The target is a PIN-family protein from Bacteroidales, the toxin component of a toxin-antitoxin system. The site lies mainly near the C-terminus of the chain shown, where a helix leads through a short loop into a strand. The binder is a 113-residue nanobody, numbered sequentially rather than by an antibody scheme. All structures and outcomes here are computed, and none has been tested by experiment.

Target sequence: MRVYLDTNILAFLVGQDKGESISRDVMELLQDYEVVLLSSAVCFQELVHLVQIGKLRRPDCRDVGKAAAEALQVLEDYGIKMMPVSEKHIRRLVELPLYEDHRDPNDRLIIAQAICDRIPLVSSDQKFVRYGRYGLELIFNRR

Starting binder: QVQLQESGGGLVQAGGSLRLSCAASGNTYRLPSLGWYRQAPGKEREFVAAIFTGGLTDYADSVKGRFTISRDNAKNTVYLQMNSLKPEDTAVYYCASLTGTYWGQGTQVTVSS

Predicted complex (target, then binder):
Amino acid sequence: MRVYLDTNILAFLVGQDKGESISRDVMELLQDYEVVLLSSAVCFQELVHLVQIGKLRRPDCRDVGKAAAEALQVLEDYGIKMMPVSEKHIRRLVELPLYEDHRDPNDRLIIAQAICDRIPLVSSDQKFVRYGRYGLELIFNRR
Amino acid sequence: QVQLQESGGGLVQAGGSLRLSCAASGNTYRLPSLGWYRQAPGKEREFVAAIFTGGLTDYADSVKGRFTISRDNAKNTVYLQMNSLKPEDTAVYYCASLTGTYWGQGTQVTVSS
Repeated sequence: MRVYLDTNILAFLVGQDKGESISRDVMELLQDYEVVLLSSAVCFQELVHLVQIGKLRRPDCRDVGKAAAEALQVLEDYGIKMMPVSEKHIRRLVELPLYEDHRDPNDRLIIAQAICDRIPLVSSDQKFVRYGRYGLELIFNRR
Repeated sequence: QVQLQESGGGLVQAGGSLRLSCAASGNTYRLPSLGWYRQAPGKEREFVAAIFTGGLTDYADSVKGRFTISRDNAKNTVYLQMNSLKPEDTAVYYCASLTGTYWGQGTQVTVSS
């Protein structure tokens, strides 16, 4: 089984222990040796941004480049593979509906990539259920 | 490999009810999300309902308030309770994974006026 992890799940893995932000079922999935963990390059970009602006790690470290590189190393140590965005994902995004209350371009691209690749997406965002009819298999993380 | 089998279809009068079942089996099946789709003769297949982990659901506008999707995780089975049935609900109903990788063979639902 292969799964995509959204940015929020990556942030949990690299941040301080938040204990209650990952449900038991999702934690068991993350720890299952038969499960291949993937994430979009878009999610990695968002993660690096969160670290660089100081929202993810303690701000007492002044070496922003080291903090972001360390975050990427943590994800690598978890065995999370970075998946590139390619032309087929962009073409799939063109077919994805645009909802008035869900216009985030990164979310929509992450969703399109998961649909195109036919890989379930782990996310805490309930708004993603609407994309199930377009091929998204959401594994919902209840906080 | 996952195998999906629908049951519970049949003939019913308008205003009646039916309950469809989708039993999932396979060596490594842990599909947290399944959907129901339907296809009337001469028409394209359309989305009916989906159920996700945590009890989240989604419905086509044409069935909201009349159809309820549910799951029994112990039986690895998804249900579609169809109430207030209309002749336009007549179709072959399919259970499927939301990625479209696995499909059942379908069960006929016929609603007479």

In the starting model, binder Phe52 and Leu56 in CDR2 cover a largely nonpolar patch formed by target Gln126, Val129, Gly132, Leu138 and Phe140. Binder Phe47, Asp58 and Tyr59 surround target Arg133, while binder Ser33 and Thr53 hydrogen-bond to the target strand's backbone. Binder Pro32 and Leu98 lie against target Glu137, and binder Thr99 against target Arg118. Every substitution is in the binder, and each mutant is compared with its parent, the best design up to that point.

The T53D/L98F mutant is predicted to bind far less strongly than the parent. In the parent, Thr53 in CDR2 hydrogen-bonds to the backbone of target Phe140, and Leu98 in CDR3 rests against target Glu137. The mutant cannot be placed reliably on the target. A charge beside the strand or a rigid ring at position 98 could be responsible, but this pair does not separate them.

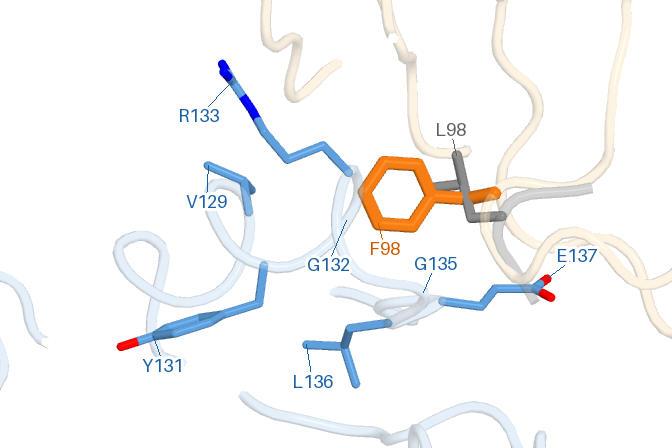
L98F laid onto the parent's pose near target Gly132, Leu136 and Glu137, with the old side chain gray, the new one orange and target residues blue. Each close-up shows one of several predicted models, with close polar atoms joined by dashes; the text counts only contacts that most of the models share.

With T53I/L56Y/T99A, predicted binding is sharply down, and the model settles on no dependable arrangement. Isoleucine lacks the hydroxyl of Thr53, tyrosine enlarges the side chain that met target Gln126, Val129 and Phe140, and alanine shortens the CDR3 residue that touched target Arg118. Any of these could contribute.

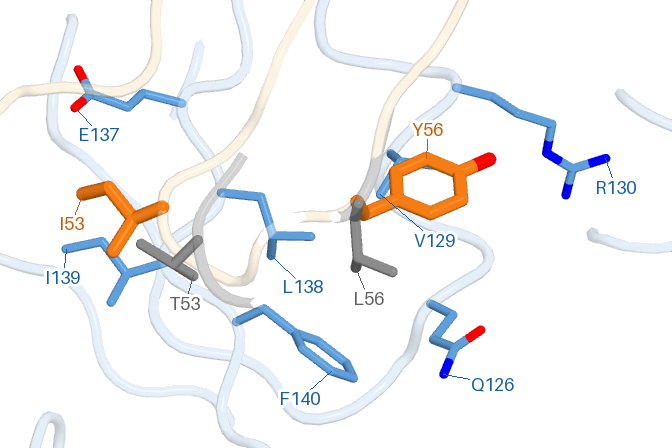
T53I and L56Y laid onto the parent's pose, with target Gln126, Val129, Leu138 and Phe140.

Against the parent, S33G is predicted to be much weaker. Ser33 in CDR1 touches target Glu137 and hydrogen-bonds to the backbone of target Leu138, whereas the glycine mutant has no well-defined binding mode. Removing this small side chain may both cost a polar contact and loosen the loop.

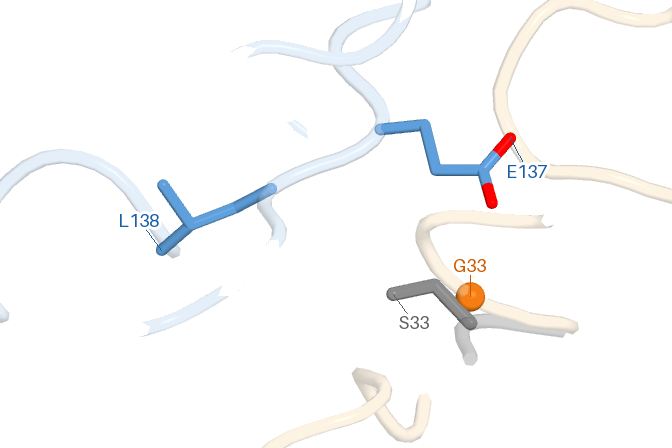
S33G laid onto the parent's pose, beside target Glu137 and Leu138.

The L31A/T53F/G54R mutant is expected to bind far less strongly, and its placement is uncertain. Leu31 in CDR1 has no lasting target contact in the parent, Thr53 bonds to the target strand, and Gly54 only grazes target Arg142. Two large side chains may crowd CDR2, and one brings positive charge near that arginine, although their effects cannot be told apart.

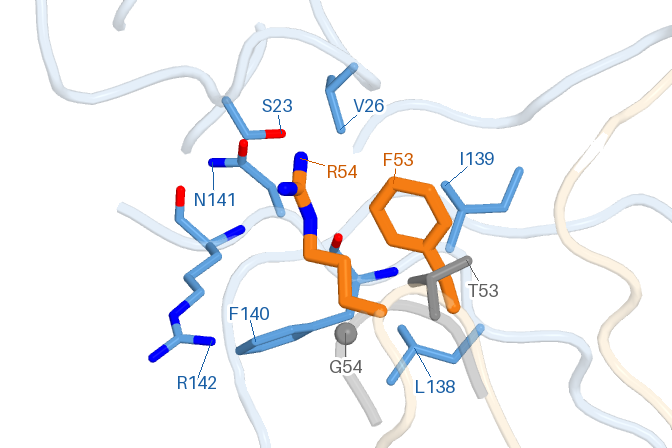
T53F and G54R laid onto the parent's pose, with target Ile139, Phe140 and Arg142.

L56I/T57P brings predicted binding down. In the parent, Leu56 covers target Gln126, Val129 and Phe140, and Thr57 brushes Val129. The mutant adopts a different pose in which neither position keeps a steady contact. A β-branched residue followed by proline restricts the backbone and may reshape this part of CDR2.

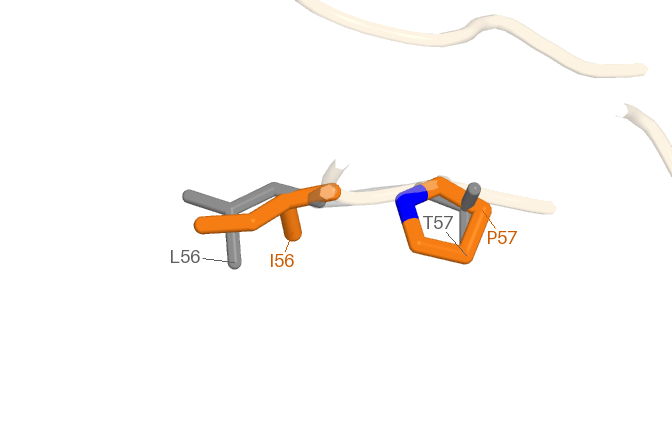
L56I and T57P, with the parent laid onto the new pose and no target residue near enough to draw.

Relative to the parent, Y29R is computed to be stronger. Tyr29 in CDR1 makes no consistent target contact, but arginine forms a salt bridge with target Asp32. Binder Leu98 also shifts from target Glu137 to Gly132. The long, positive side chain probably helps by reaching an acidic residue that was previously unused. This mutant becomes the parent.

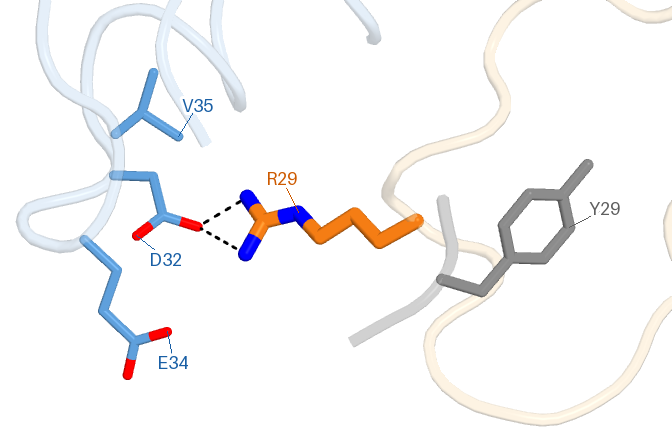
Y29R beside target Asp32, Glu34 and Val35.

The R30S/P32I/T99S mutant is predicted to bind more strongly. Ile32 keeps the contacts that proline makes in this parent, with target Pro120, Glu137 and Ile139, and adds target Met1. Ser30 gives up the arginine's glancing contacts with Met1 and Glu137. Ser99 still touches Glu137 but loses the threonine's contact and backbone hydrogen bond with target Arg118. Fuller nonpolar coverage at position 32 is a plausible source of the gain, though it is not isolated. All three substitutions are carried forward.

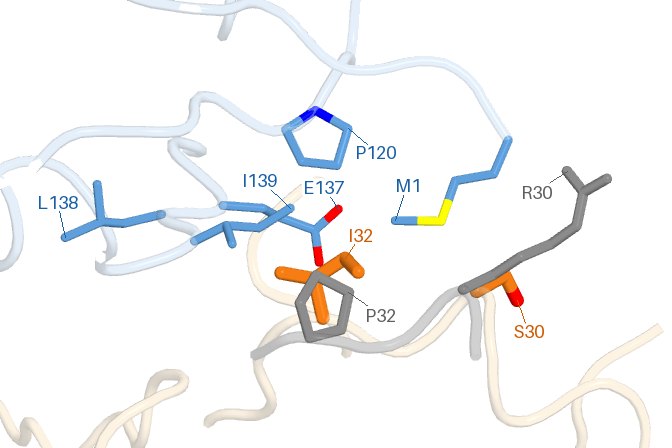
P32I and R30S, with target Met1, Pro120, Glu137 and Ile139.

D58H sends predicted binding far below the parent's. Asp58 in CDR2 forms a salt bridge with target Arg133, which a mostly neutral histidine cannot replace. The binder takes a different pose, with His58 against target Arg24 and Met27. The charge pair therefore appears to help fix the nanobody at its site.

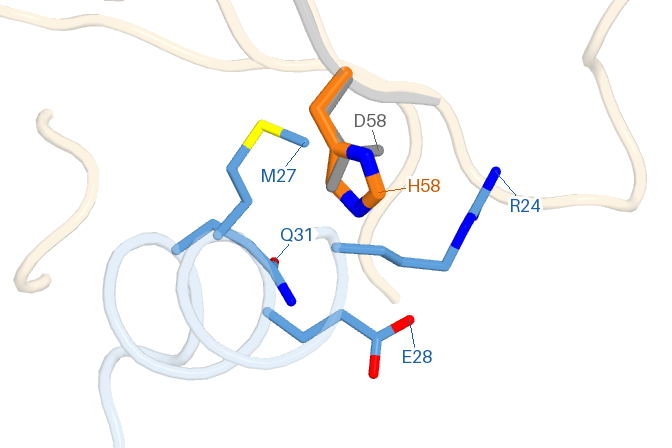
D58H, with the parent laid onto the new pose, near target Arg24 and Met27.

Compared with the parent, F52Y/T57I is modelled as much weaker. Phe52 lies against target Val129, Gly132 and Leu138. Tyr52 retains the Val129 and Leu138 contacts and hydrogen-bonds to the backbone of Val129 and Gly132, while Ile57, like threonine, only skims Val129. Binder Asp58 gains a contact with Val129 and binder Ser99 gains hydrogen bonds to target Glu137, but the bond from Thr53 to target Phe140 is lost. Accommodating the added hydroxyl may pull CDR2 away from the strand, at a cost the new bonds do not repay.

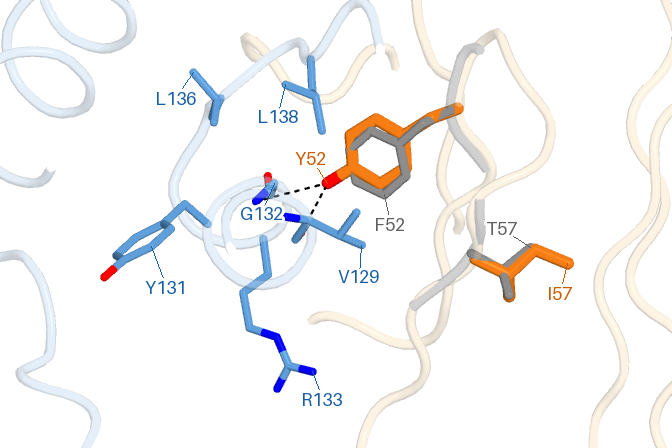
F52Y and T57I, with target Val129, Gly132 and Leu138.

The L98F mutant, now with this substitution alone, is expected to bind far less strongly. Leu98 sits against target Gly132, and with phenylalanine no credible complex emerges. A glycine lets the binder approach the target backbone closely, so the space may suit leucine but not a rigid ring. This substitution could also have been enough to account for the T53D/L98F result.

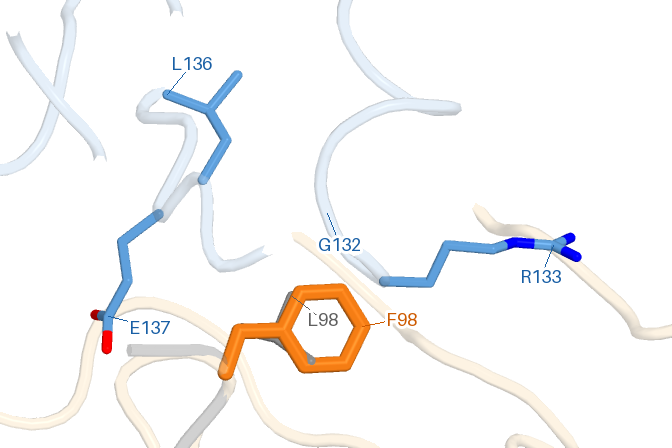
L98F near target Gly132, Arg133, Leu136 and Glu137.

With L56F/Y59W/L98M, computed binding falls steeply. Phe56 touches the same target residues as leucine, and Trp59 keeps the backbone hydrogen bond to target Arg133. Met98 exchanges the Gly132 contact for a backbone hydrogen bond to target Glu137. Binder Arg29, Ser33 and Thr53 gain interactions with target Met1, Glu137 and Leu138, respectively, while binder Phe52 loses Leu138. Poorer seating of positions 52 and 98 may matter, but the contacts do not readily explain so large a drop.

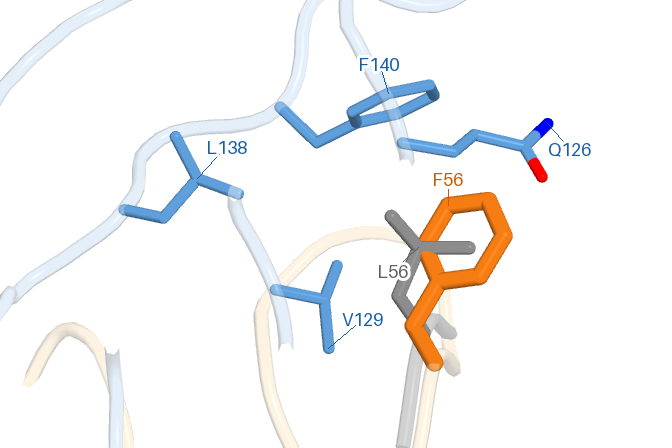
L56F with target Gln126, Val129, Leu138 and Phe140.

Against the parent, I32Y/F52Y/L98H is predicted to be much weaker, with no trustworthy docked structure. Three nonpolar side chains become polar rings: Ile32 beside target Met1, Pro120, Glu137 and Ile139, Phe52 on the central patch, and Leu98 at target Gly132. Burying polar groups may be costly, but no single position can be blamed.

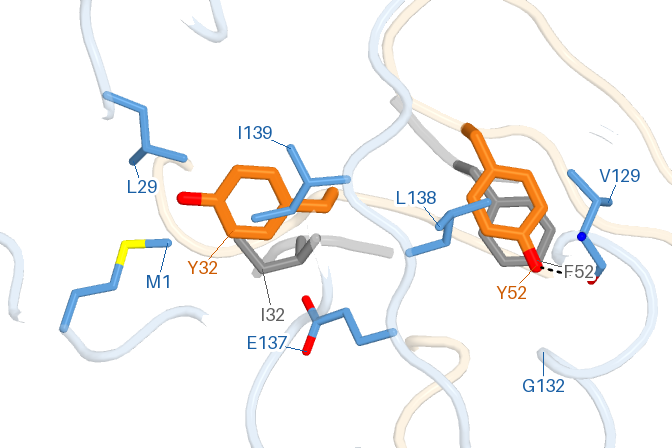
I32Y and F52Y, with target Met1, Val129, Gly132, Leu138 and Ile139.

The F52N mutant is computed to bind far less strongly. Asparagine hydrogen-bonds to the backbone of target Leu138 but gives up the ring's nonpolar contacts with Val129, Gly132 and Leu138. As in the F52Y/T57I mutant, binder Thr53 loses its bond to target Phe140. Phenylalanine thus seems both to fill the patch and to position its neighbor.

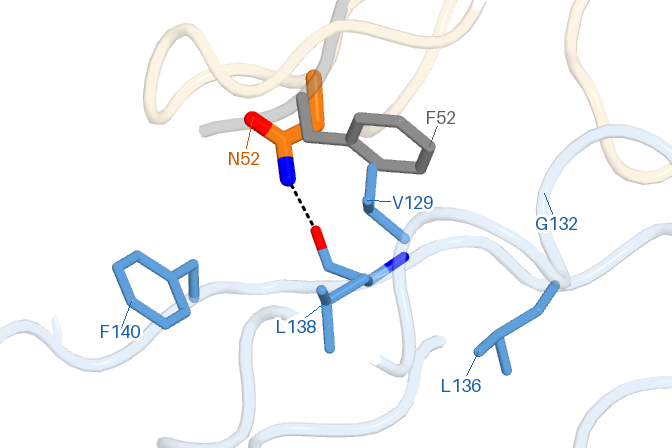
F52N with target Val129, Gly132, Leu138 and Phe140.

T53V/L56F/Y59A leaves predicted binding greatly reduced. Valine resembles threonine in shape but lacks its hydroxyl, and it replaces the hydrogen bond to target Phe140 with faint contacts to Leu138 and Phe140. Phe56 preserves the leucine's contacts, and Ala59 still bonds to target Arg133 through its backbone. The missing hydroxyl is the most visible loss, although the other substitutions may contribute.

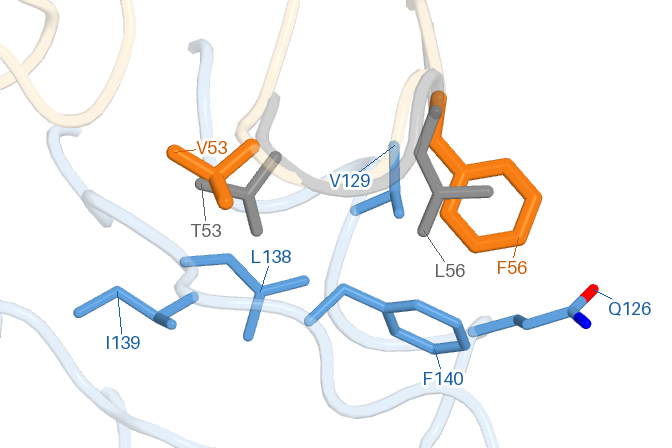
L56F and T53V, with target Gln126, Val129, Leu138 and Phe140.

Relative to the parent, S33K is computed to be far weaker. Ser33 only lightly touches target Glu137 in this parent. Lysine does not pair with that glutamate; instead the binder changes pose, and Lys33 hydrogen-bonds to the backbone of target Gly15. Together with S33G, this suggests that the position needs a small side chain, with glycine offering too little and lysine too much.

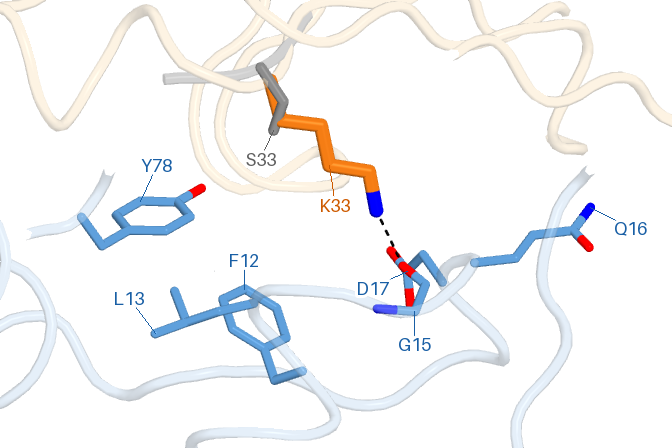
S33K, with the parent laid onto the new pose, near target Gly15, Gln16 and Asp17.

The I32F/G54A mutant is expected to bind more strongly. Phe32 keeps the isoleucine's contacts with target Met1, Pro120 and Ile139 but no longer touches Glu137. Ala54 retains the glycine's backbone hydrogen bond to target Arg142 and adds a contact with target Phe140. Binder Ser99 now touches target Arg118 and hydrogen-bonds to Glu137. Both new side chains put nonpolar bulk against nonpolar partners, which may explain the gain, though neither is tested alone. Both are kept.

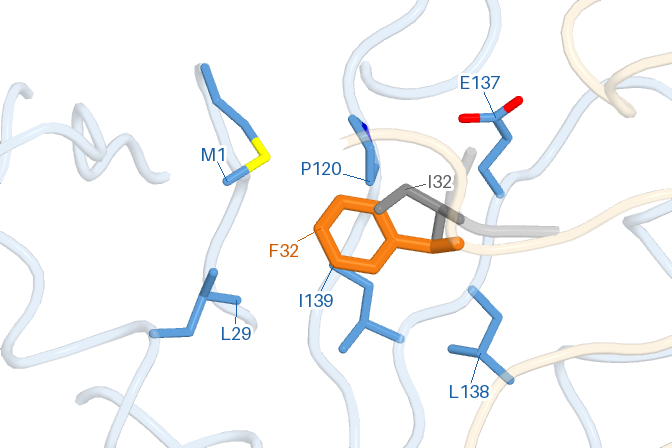
I32F with target Met1, Leu29, Pro120 and Ile139.

This mutant is the best design overall, carrying Y29R, R30S, P32F, G54A and T99S relative to the start. Its modelled interface is confident, and it is predicted to bind far better than the starting nanobody.

Final binder: QVQLQESGGGLVQAGGSLRLSCAASGNTRSLFSLGWYRQAPGKEREFVAAIFTAGLTDYADSVKGRFTISRDNAKNTVYLQMNSLKPEDTAVYYCASLSGTYWGQGTQVTVSS

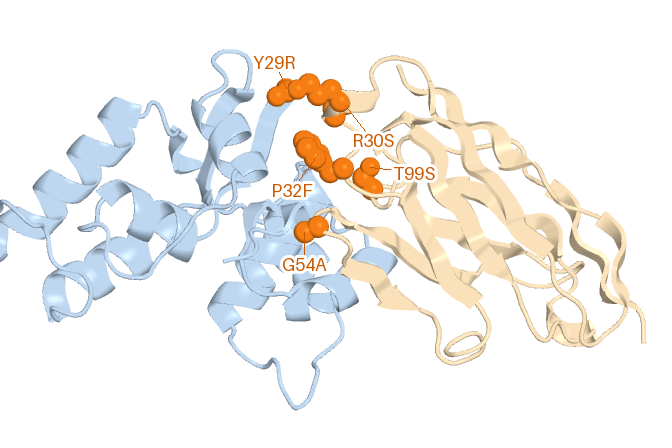
The final complex, with the target pale blue, the binder pale orange and the side chains that differ from the start as orange spheres.

The predictions favor a binder that covers the target's nonpolar patches and pairs with the charges around them. Single substitutions give the clearest support, pointing to phenylalanine at binder position 52 against target Val129, Gly132 and Leu138, leucine at 98 against target Gly132, and serine at 33 beside the strand. They also support an acidic residue at 58 for target Arg133 and arginine at 29 for target Asp32.

Combined substitutions suggest keeping threonine at binder position 53 for the backbone of target Phe140, and leucine at 56 for target Gln126, Val129 and Phe140. They favor a sizable hydrophobic residue at 32 against target Met1, Pro120 and Ile139, and are consistent with alanine at 54 and serine at 99.

The changes to avoid, in these predictions, are polar groups at binder position 52, rings at 98, glycine or lysine at 33, and loss of the charge at 58. Replacing Thr53 or stiffening CDR2 with proline also looks unfavorable, on less direct evidence. Extra hydrogen bonds do not by themselves improve predicted binding when the existing CDR2 contacts are disturbed.